Editing a minibinder against a YbjN domain-containing protein

The starting design is a 63-residue, three-helix minibinder that rests mainly its first two helices against a YbjN domain-containing protein from a Myxococcales bacterium.

Target sequence: MNILSLAAQAASMKGWPSQQQPSGELRVEVVTVPGRTQLVTISMAYDGDREPAAFIWSKAAEVNAKNDPWGLLRLNMQLTYGRVAVKGNDVIVLHAMLDRSSDITEVTKALYWVAKAADDLERDTYGAYADVL

Starting design: MTEAERREAEENAERLVRSLRREPDYDYLLGFYIRKMLKRLAIHPEGARVALRVLEAEARRAA

Structure prediction before any mutation:
């Protein structure tokens, strides 16, 4: 079973809605705390040995003057699942997993903690009133 | 909520809408963010209302 199938299964088990994109990527609506949801995307890629891998990621903010790049780098030392990165004009939390060695427990943890980190970072970036992501 | 906070919430929602228009699953994403803000009304009604006004206007424009 590939990691996209595992992610859909994990979402179903947790009651998190999921939707496959036209591109084949998966969107998962992760509940981080009651009343808050965070969108997580699973994209397929290849690692440096050309083996299938997945990136589990979520948008937290846009690149702008409010960002603290050194603070974001320090945050990376506190994350177990995921790391803060920049993708185009977006600040994201990104976790990579090898497809062939993935299991449902690792995928479930990655979905939740990537979502939680991105949601927390969004709240810290925009505050309560402007937090729309 | 201050006027500055209201403008920031509006600007963030407008930026979100512009980014969604570039996505191939735009209809799904717009629906997701509307549902997200409806849930947030119970927690942060002022900001959520501003965001919903922008998102719902976009839904009407796109229809």
């Amino acid at each position: 079973m590939n990691i996209l199938s595992l992610a859909a299964q994990a979402a179903s088990m947790k009651g998190w809605p999921s939707q496959q994109q036209p591109s084949g990527e998966l969107r998962v609506e992760v509940v981080t705390v009651p009343g808050r949801t965070q969108l997580v995307t699973i994209s397929m890629a290849y690692d440096g040995d050309r083996e299938p891998a997945a990136f589990i990621w979520s948008k937290a903010a846009e690149v702008n003057a409010k960002n603290d790049p050194w603070g974001l780098l320090r945050l990376n030392m506190q994350l177990t699942y995921g790391r803060v990165a920049v993708k185009g004009n977006d600040v994201i939390v990104l976790h990579a997993m090898l497809d062939r060695s993935s299991d449902i427990t690792e995928v479930t943890k990655a979905l939740y903690w990537v979502a939680k980190a991105a949601d927390d970072l969004e709240r810290d970036t925009y505050g309560a009133y402007a937090d729309v992501l | 909520m201050t006027e500055a906070e209201r403008r920031e919430a509006e600007e963030n929602a407008e930026r979100l809408v512009r980014s969604l228009r570039r996505e191939p699953d735009y209809d799904y994403l717009l629906g997701f963010y509307i549902r997200k803000m409806l849930k947030r009304l119970a927690i942060h009604p002022e900001g959520a209302r501003v965001a919903l006004r922008v998102l719902e206007a976009e839904a009407r424009r796109a229809a």

Binder helix 1 lies along target Tyr126, Tyr129 and Ala130 and pairs charges with target Glu62 and Lys66. The loop that follows offers acidic side chains to target Arg27. Helix 2 crosses the target's strands at Glu29 and Leu39 and meets its terminal loop, Asp131 to Leu133.

All structures and outcomes here are computed, and none has been checked by experiment. Each mutant is built on and compared with the working design, the best so far. Edits always refer to binder residues.

1. Glu5 rests on target Tyr129, Ala13 grazes target Val132, and Phe32 lies against target Glu29 and Leu39. What do Glu5→Ser, Ala13→Phe and Phe32→Tyr do together? Result: Computed binding goes down, and the starting design stays. Phe13 reaches target Tyr129, Val132 and Leu133, and Tyr32 adds a hydrogen bond to target Thr37. However, binder positions 1 and 5 lose target Tyr129, and positions 8 and 12 lose contacts with target Ala130. These losses along helix 1 may outweigh the gains.

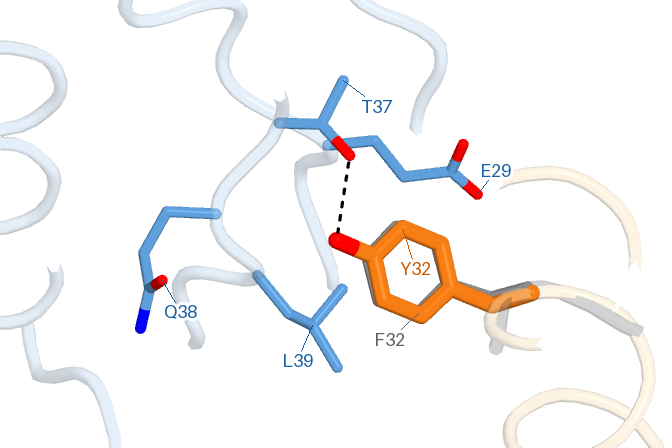
Phe32→Tyr near target Glu29, Thr37 and Leu39, with the old side chain gray, the new one orange and target residues blue. The close-ups each come from a single predicted structure, whose polar contacts are dashed; the description keeps to bonds found in a majority of the models.

2. Ala13 brushes target Val132, and Glu23 forms a salt bridge with target Arg27. Lys36 pairs with target Glu122 and hydrogen-bonds to the backbone of target Thr37 and Leu133. How do Ala13→Ser, Glu23→Ser and Lys36→Arg fare? Result: They are predicted to destabilize the complex greatly. The new arginine keeps the lysine's partners and adds target Gln38 and Asp119, but sits near the target's own Arg36. That repulsion could contribute, as could the salt bridge lost at Ser23.

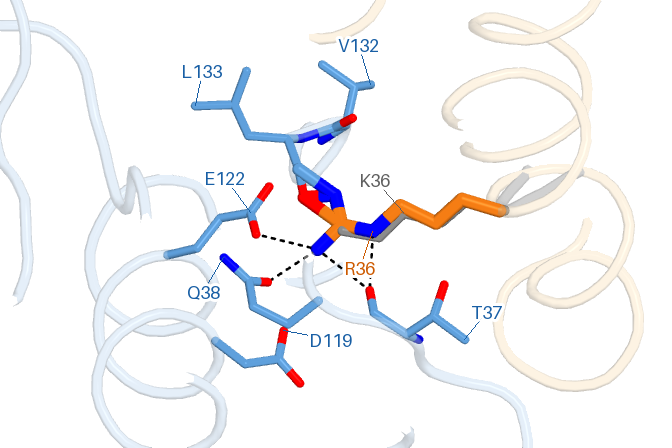
Lys36→Arg among target Thr37, Gln38, Asp119, Glu122 and Leu133.

3. Leu16 only skims target Val132 and Leu133, as Ser19 does target Lys59. Asp25 hydrogen-bonds to target Gln21 and pairs with target Arg27. What follows from Leu16→Gln, Ser19→Ala and Asp25→Glu? Result: Computed binding goes up, and all three edits enter the working design. Gln16 settles against target Glu62 and Leu133, while Ala19 has no lasting contact. Binder Glu25 keeps the salt bridge and hydrogen-bonds to target Ser23, despite nearing the target's Glu25. Longer polar side chains may reach this surface better, though no edit can be credited alone.

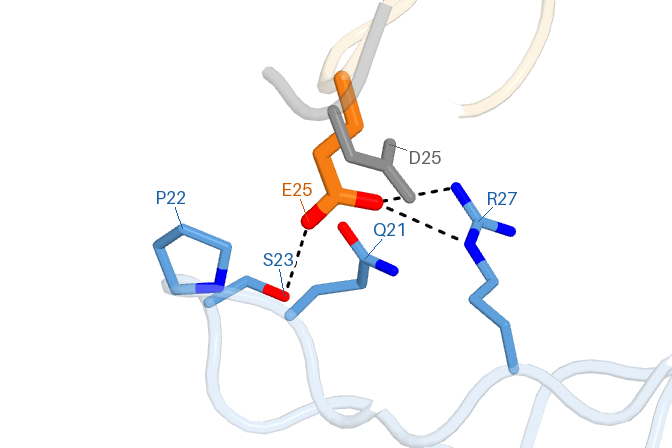
Asp25→Glu beside target Gln21, Ser23 and Arg27.

4. Met1 leans on target Tyr129, Pro24 has no regular partner, and Arg35 pairs with target Glu29. What happens with Met1→Phe, Pro24→Ala and Arg35→Lys? Result: Computed binding drops sharply, and the binder cannot be placed reliably. With no contacts to read, a more flexible loop or a poorer salt bridge is only a guess.

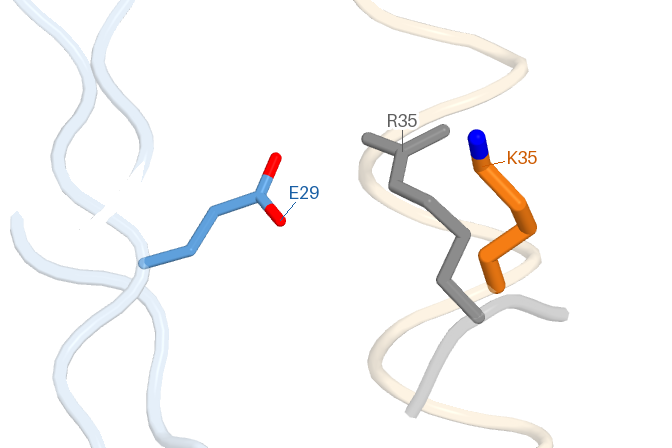
Arg35→Lys near target Glu29, with the mutant laid onto the earlier design's pose.

5. Phe32 covers target Glu29 and Leu39, and Tyr33 touches target Leu133. Arg40 lies against target Arg36 and hydrogen-bonds to the backbone of target Asp131. What is the effect of Phe32→Leu, Tyr33→Thr and Arg40→Asn? Result: Severe destabilization is predicted, with no dependable bound arrangement. Shrinking three interface side chains at once plausibly removes too much of helix 2's contact surface.

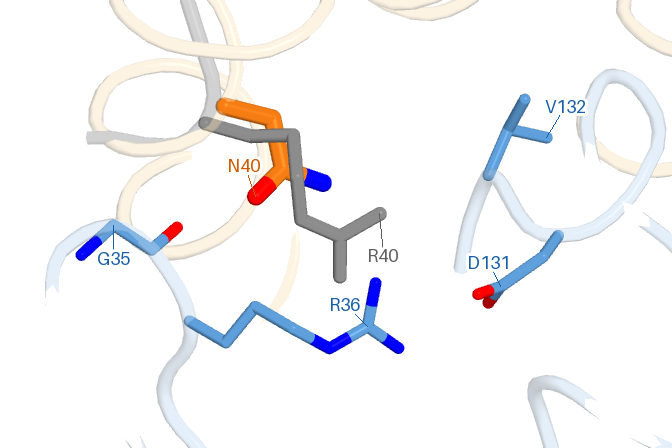
Arg40→Asn overlaid on the earlier design's pose, near target Gly35, Arg36 and Asp131.

6. Arg40, bonded to the backbone of target Asp131, holds a positive charge next to target Arg36. How does reversing it with Arg40→Glu turn out? Result: Computed binding goes far down. Glu40 does form a salt bridge with target Arg36, but the packing against it and the backbone hydrogen bond disappear. Arginine's particular fit seems to matter more than charge matching.

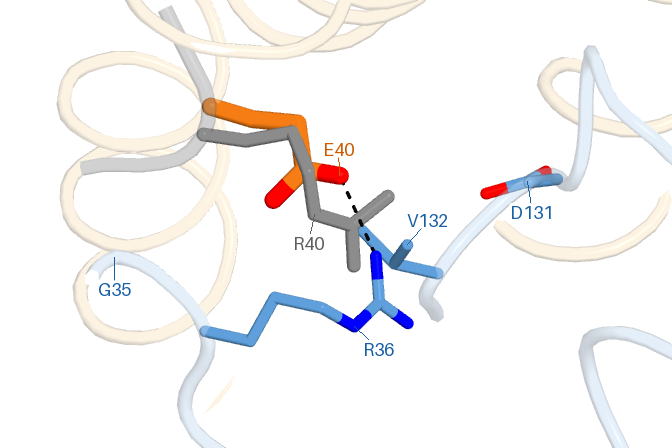
Arg40→Glu beside target Gly35, Arg36 and Asp131.

7. Binder Glu25 contacts target Gln21 and Ser23 and pairs with target Arg27, while lying near the like-charged target Glu25. What does Glu25→Arg do? Result: This edit is predicted to destabilize the complex strongly. Arg25 rests on target Gln21 and Pro22, without the salt bridge or the hydrogen bond to Ser23. Both aspartate and glutamate pair with target Arg27, which suggests this position needs an acid.

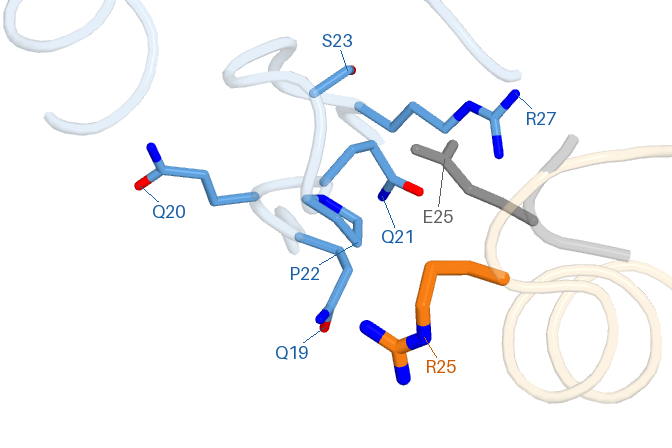
Glu25→Arg near target Gln21, Pro22, Ser23 and Arg27.

8. Arg40 meets target Arg36 and the backbone of target Asp131. What comes of Arg40→Lys, which keeps the charge? Result: Computed binding falls steeply. Lys40 hydrogen-bonds to the backbone of target Ala128 and Asp131 and forms a salt bridge with the latter. Like glutamate, though, it no longer packs against target Arg36. Arginine's flat guanidinium group, which can stack on another arginine, may be what both replacements lack.

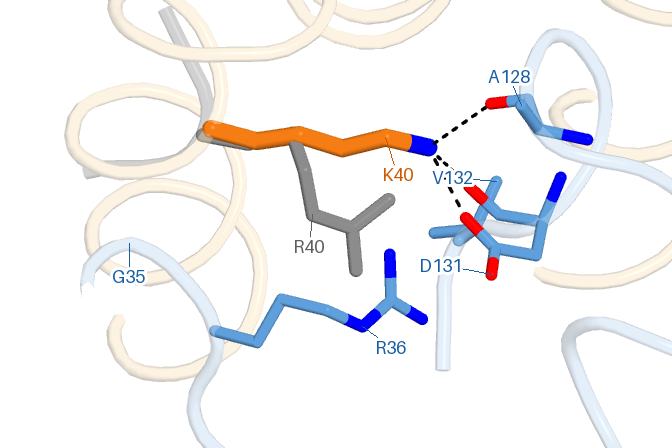
Arg40→Lys among target Arg36, Ala128 and Asp131.

9. Met1 and Glu5 both touch target Tyr129, and Phe32 sits on target Glu29 and Leu39. How does the complex respond to Met1→Glu, Glu5→Ser and Phe32→Leu? Result: It is predicted to be much less stable. The binder docks differently, with Glu1 and Ser5 off the target and Leu32 now against target Glu62, Tyr126 and Val132. The original residues probably help set its orientation.

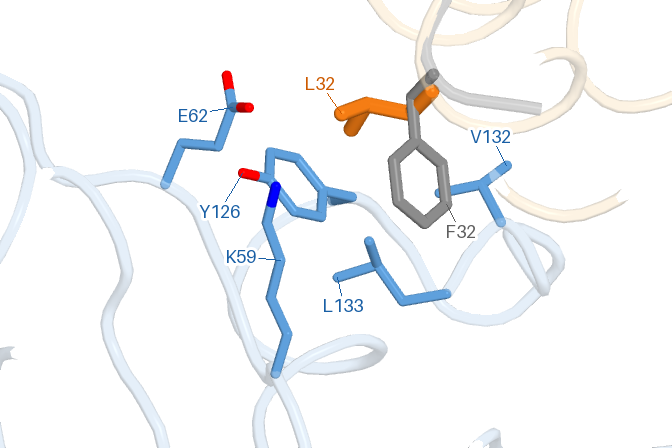
Phe32→Leu near target Glu62, Tyr126 and Val132, with the old binder laid onto the new pose.

10. Met1 lies against target Tyr129. What about Met1→Leu alone? Result: Computed binding goes down by a wide margin. Leu1 still touches the same tyrosine, so the contacts do not explain the loss.

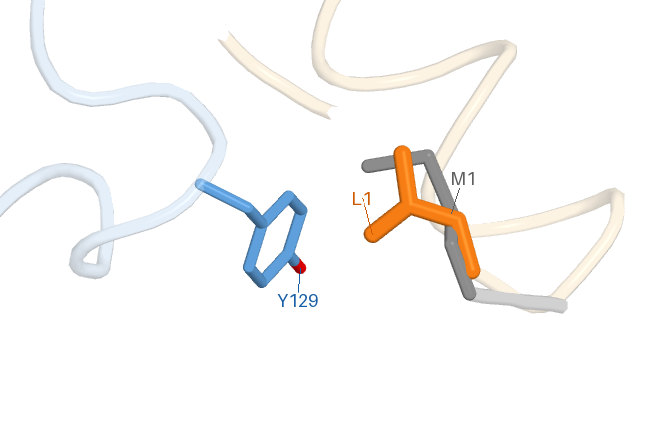
Met1→Leu beside target Tyr129.

11. Lys39, on helix 2, touches target Thr37. What does Lys39→Phe bring? Result: The edit is predicted to stabilize the complex and joins the working design. The ring nestles against target Val31, Pro34, Gly35 and Arg36, while binder Arg40 and His44 gain hydrogen bonds to the backbone of target Gly35 and Ala128, respectively. A nonpolar ring likely suits this valine and proline surface better than a positive charge near target Arg36.

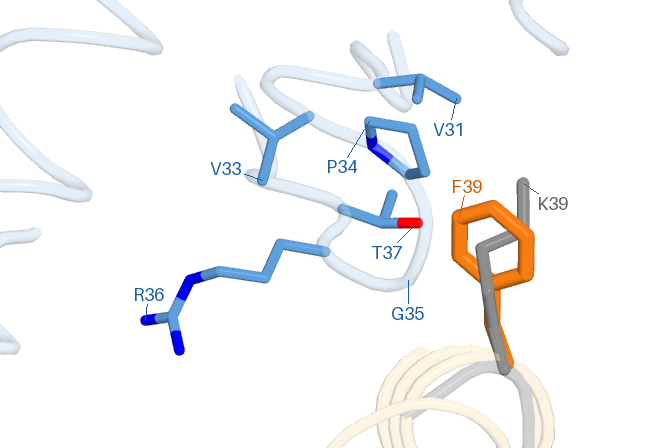
Lys39→Phe near target Val31, Pro34, Gly35, Arg36 and Thr37.

12. Asn12 hydrogen-bonds to the backbone of target Ala130, Val17 just reaches target Leu133, and Phe32 contacts target Glu29, Thr37 and Leu39. Where do Asn12→Tyr, Val17→Ala and Phe32→Leu lead? Result: Computed binding plunges, and no trustworthy placement emerges. All three mutants containing Leu32 fare very badly, hinting that the ring matters, but that edit is never tested alone.

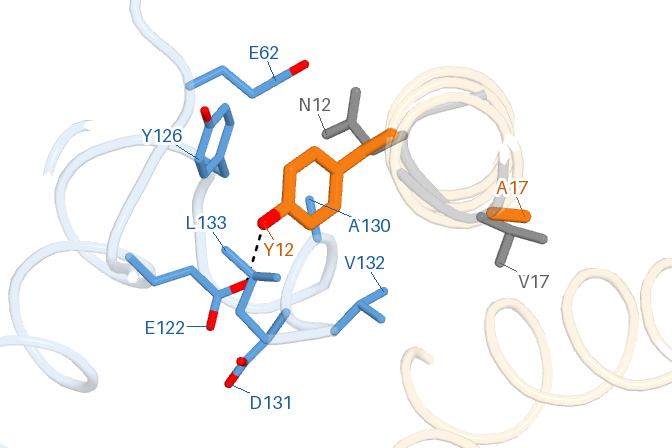
Asn12→Tyr and Val17→Ala with target Tyr126, Ala130 and Leu133.

13. Ala13 touches target Leu133, while Arg15 and Arg35 form salt bridges with target Glu62 and Glu29, respectively. What do Ala13→Gly, Arg15→Val and Arg35→Ser do? Result: They are predicted to destabilize the complex severely, leaving the binder's position uncertain. Removing two charge pairs is a likely cause, and glycine may also weaken helix 1.

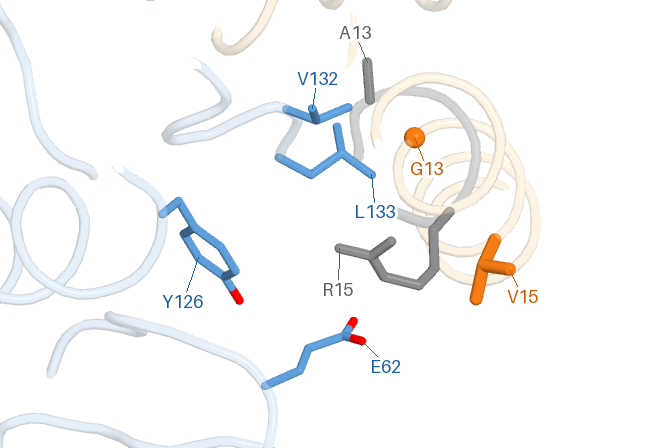
Arg15→Val and Ala13→Gly with target Glu62, Val132 and Leu133.

14. Ile43, at the end of helix 2, rests on target Gly35 and Arg36. How does Ile43→Lys fare? Result: There is a large drop in computed binding, with no reliable bound structure. Presumably a positive charge is a poor substitute for nonpolar packing beside target Arg36.

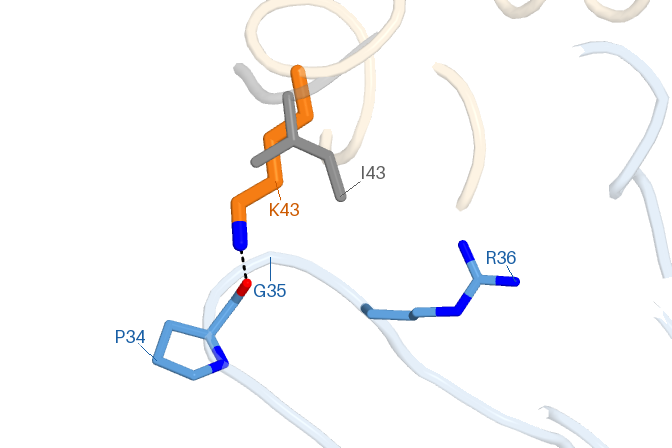
Ile43→Lys near target Pro34, Gly35 and Arg36.

15. Phe32 lies on target Glu29, Thr37 and Leu39, and Phe39 on target Val31 and Pro34 to Arg36. Arg40 touches target Arg36 and bonds to the backbone of target Gly35 and Asp131. What follows from Phe32→Tyr, Phe39→Trp and Arg40→Glu? Result: Marked destabilization is predicted. The binder shifts, both new rings hydrogen-bond to the target backbone, and Glu40 trades arginine's contacts for a salt bridge with target Arg36. Arg40→Glu is very costly alone and may explain much of this, leaving the rings' effects unresolved.

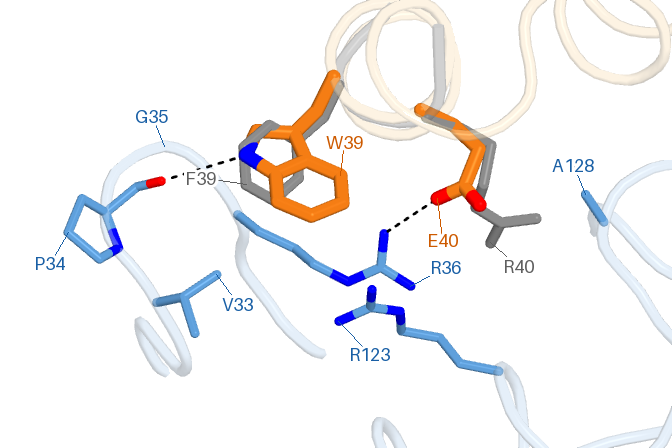
Phe39→Trp and Arg40→Glu near target Val33, Pro34, Arg36 and Arg123, with the old binder laid onto the new pose.

16. Gln16 contacts target Glu62 and Leu133, Met37 touches target Val132 and Leu133, and Phe39 covers target Val31 and Pro34 to Arg36. What happens with Gln16→Leu, Met37→Phe and Phe39→Lys? Result: Computed binding goes down heavily, so the working design stands. Leu16 only grazes target Leu133, Phe37 keeps just target Val132, and Lys39 touches only target Gly35 and Thr37. Losing the ring at position 39 and thinning the packing around target Leu133 probably both contribute.

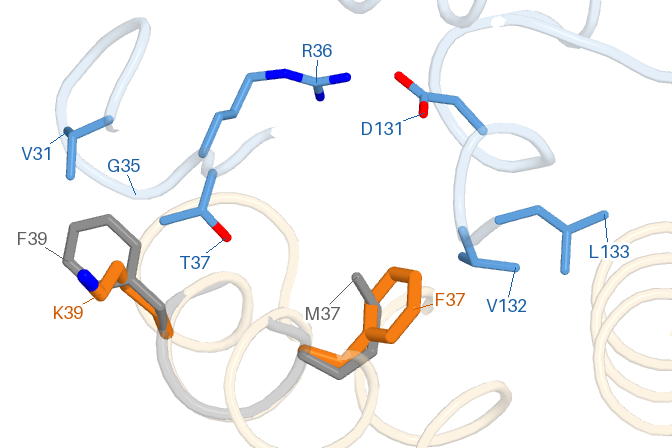
Phe39→Lys and Met37→Phe with target Val31, Gly35, Thr37, Val132 and Leu133.

The best design overall carries Leu16→Gln, Ser19→Ala, Asp25→Glu and Lys39→Phe. Its computed binding is above that of the starting design, and its interface is predicted with confidence.

Final design: MTEAERREAEENAERQVRALRREPEYDYLLGFYIRKMLFRLAIHPEGARVALRVLEAEARRAA

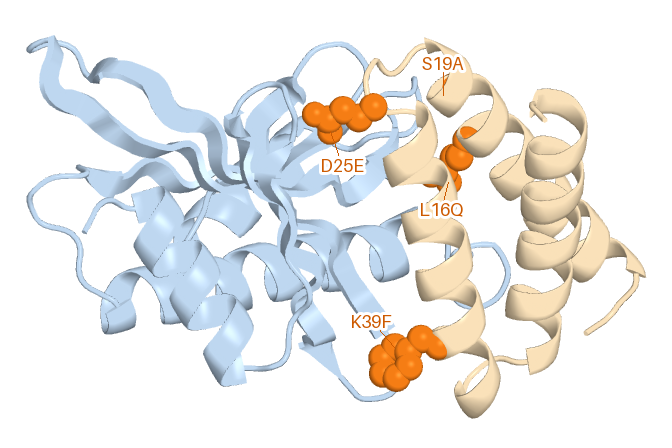
The whole final complex, with the target pale blue, the binder pale orange and side chains that differ from the start as orange spheres.

Against this target, the predictions favor a helix 2 that fits closely around target Pro34 to Arg36, with phenylalanine at binder position 39, arginine at 40 and a nonpolar side chain such as isoleucine at 43. They also favor an acid at 25, facing target Arg27, and, for unclear reasons, methionine over leucine at 1. Single edits support each of these preferences.

Combined edits suggest, less firmly, keeping phenylalanine at 32 over target Leu39, arginines at 15 and 35 for target Glu62 and Glu29, lysine at 36 for target Glu122, and binder Gln16 and Met37 around target Leu133. The predictions argue against lysine at 39, 40 or 43, charge reversal at 25 or 40, and shrinking several interface side chains together. In these models, an added salt bridge does not make up for lost packing against target Arg36.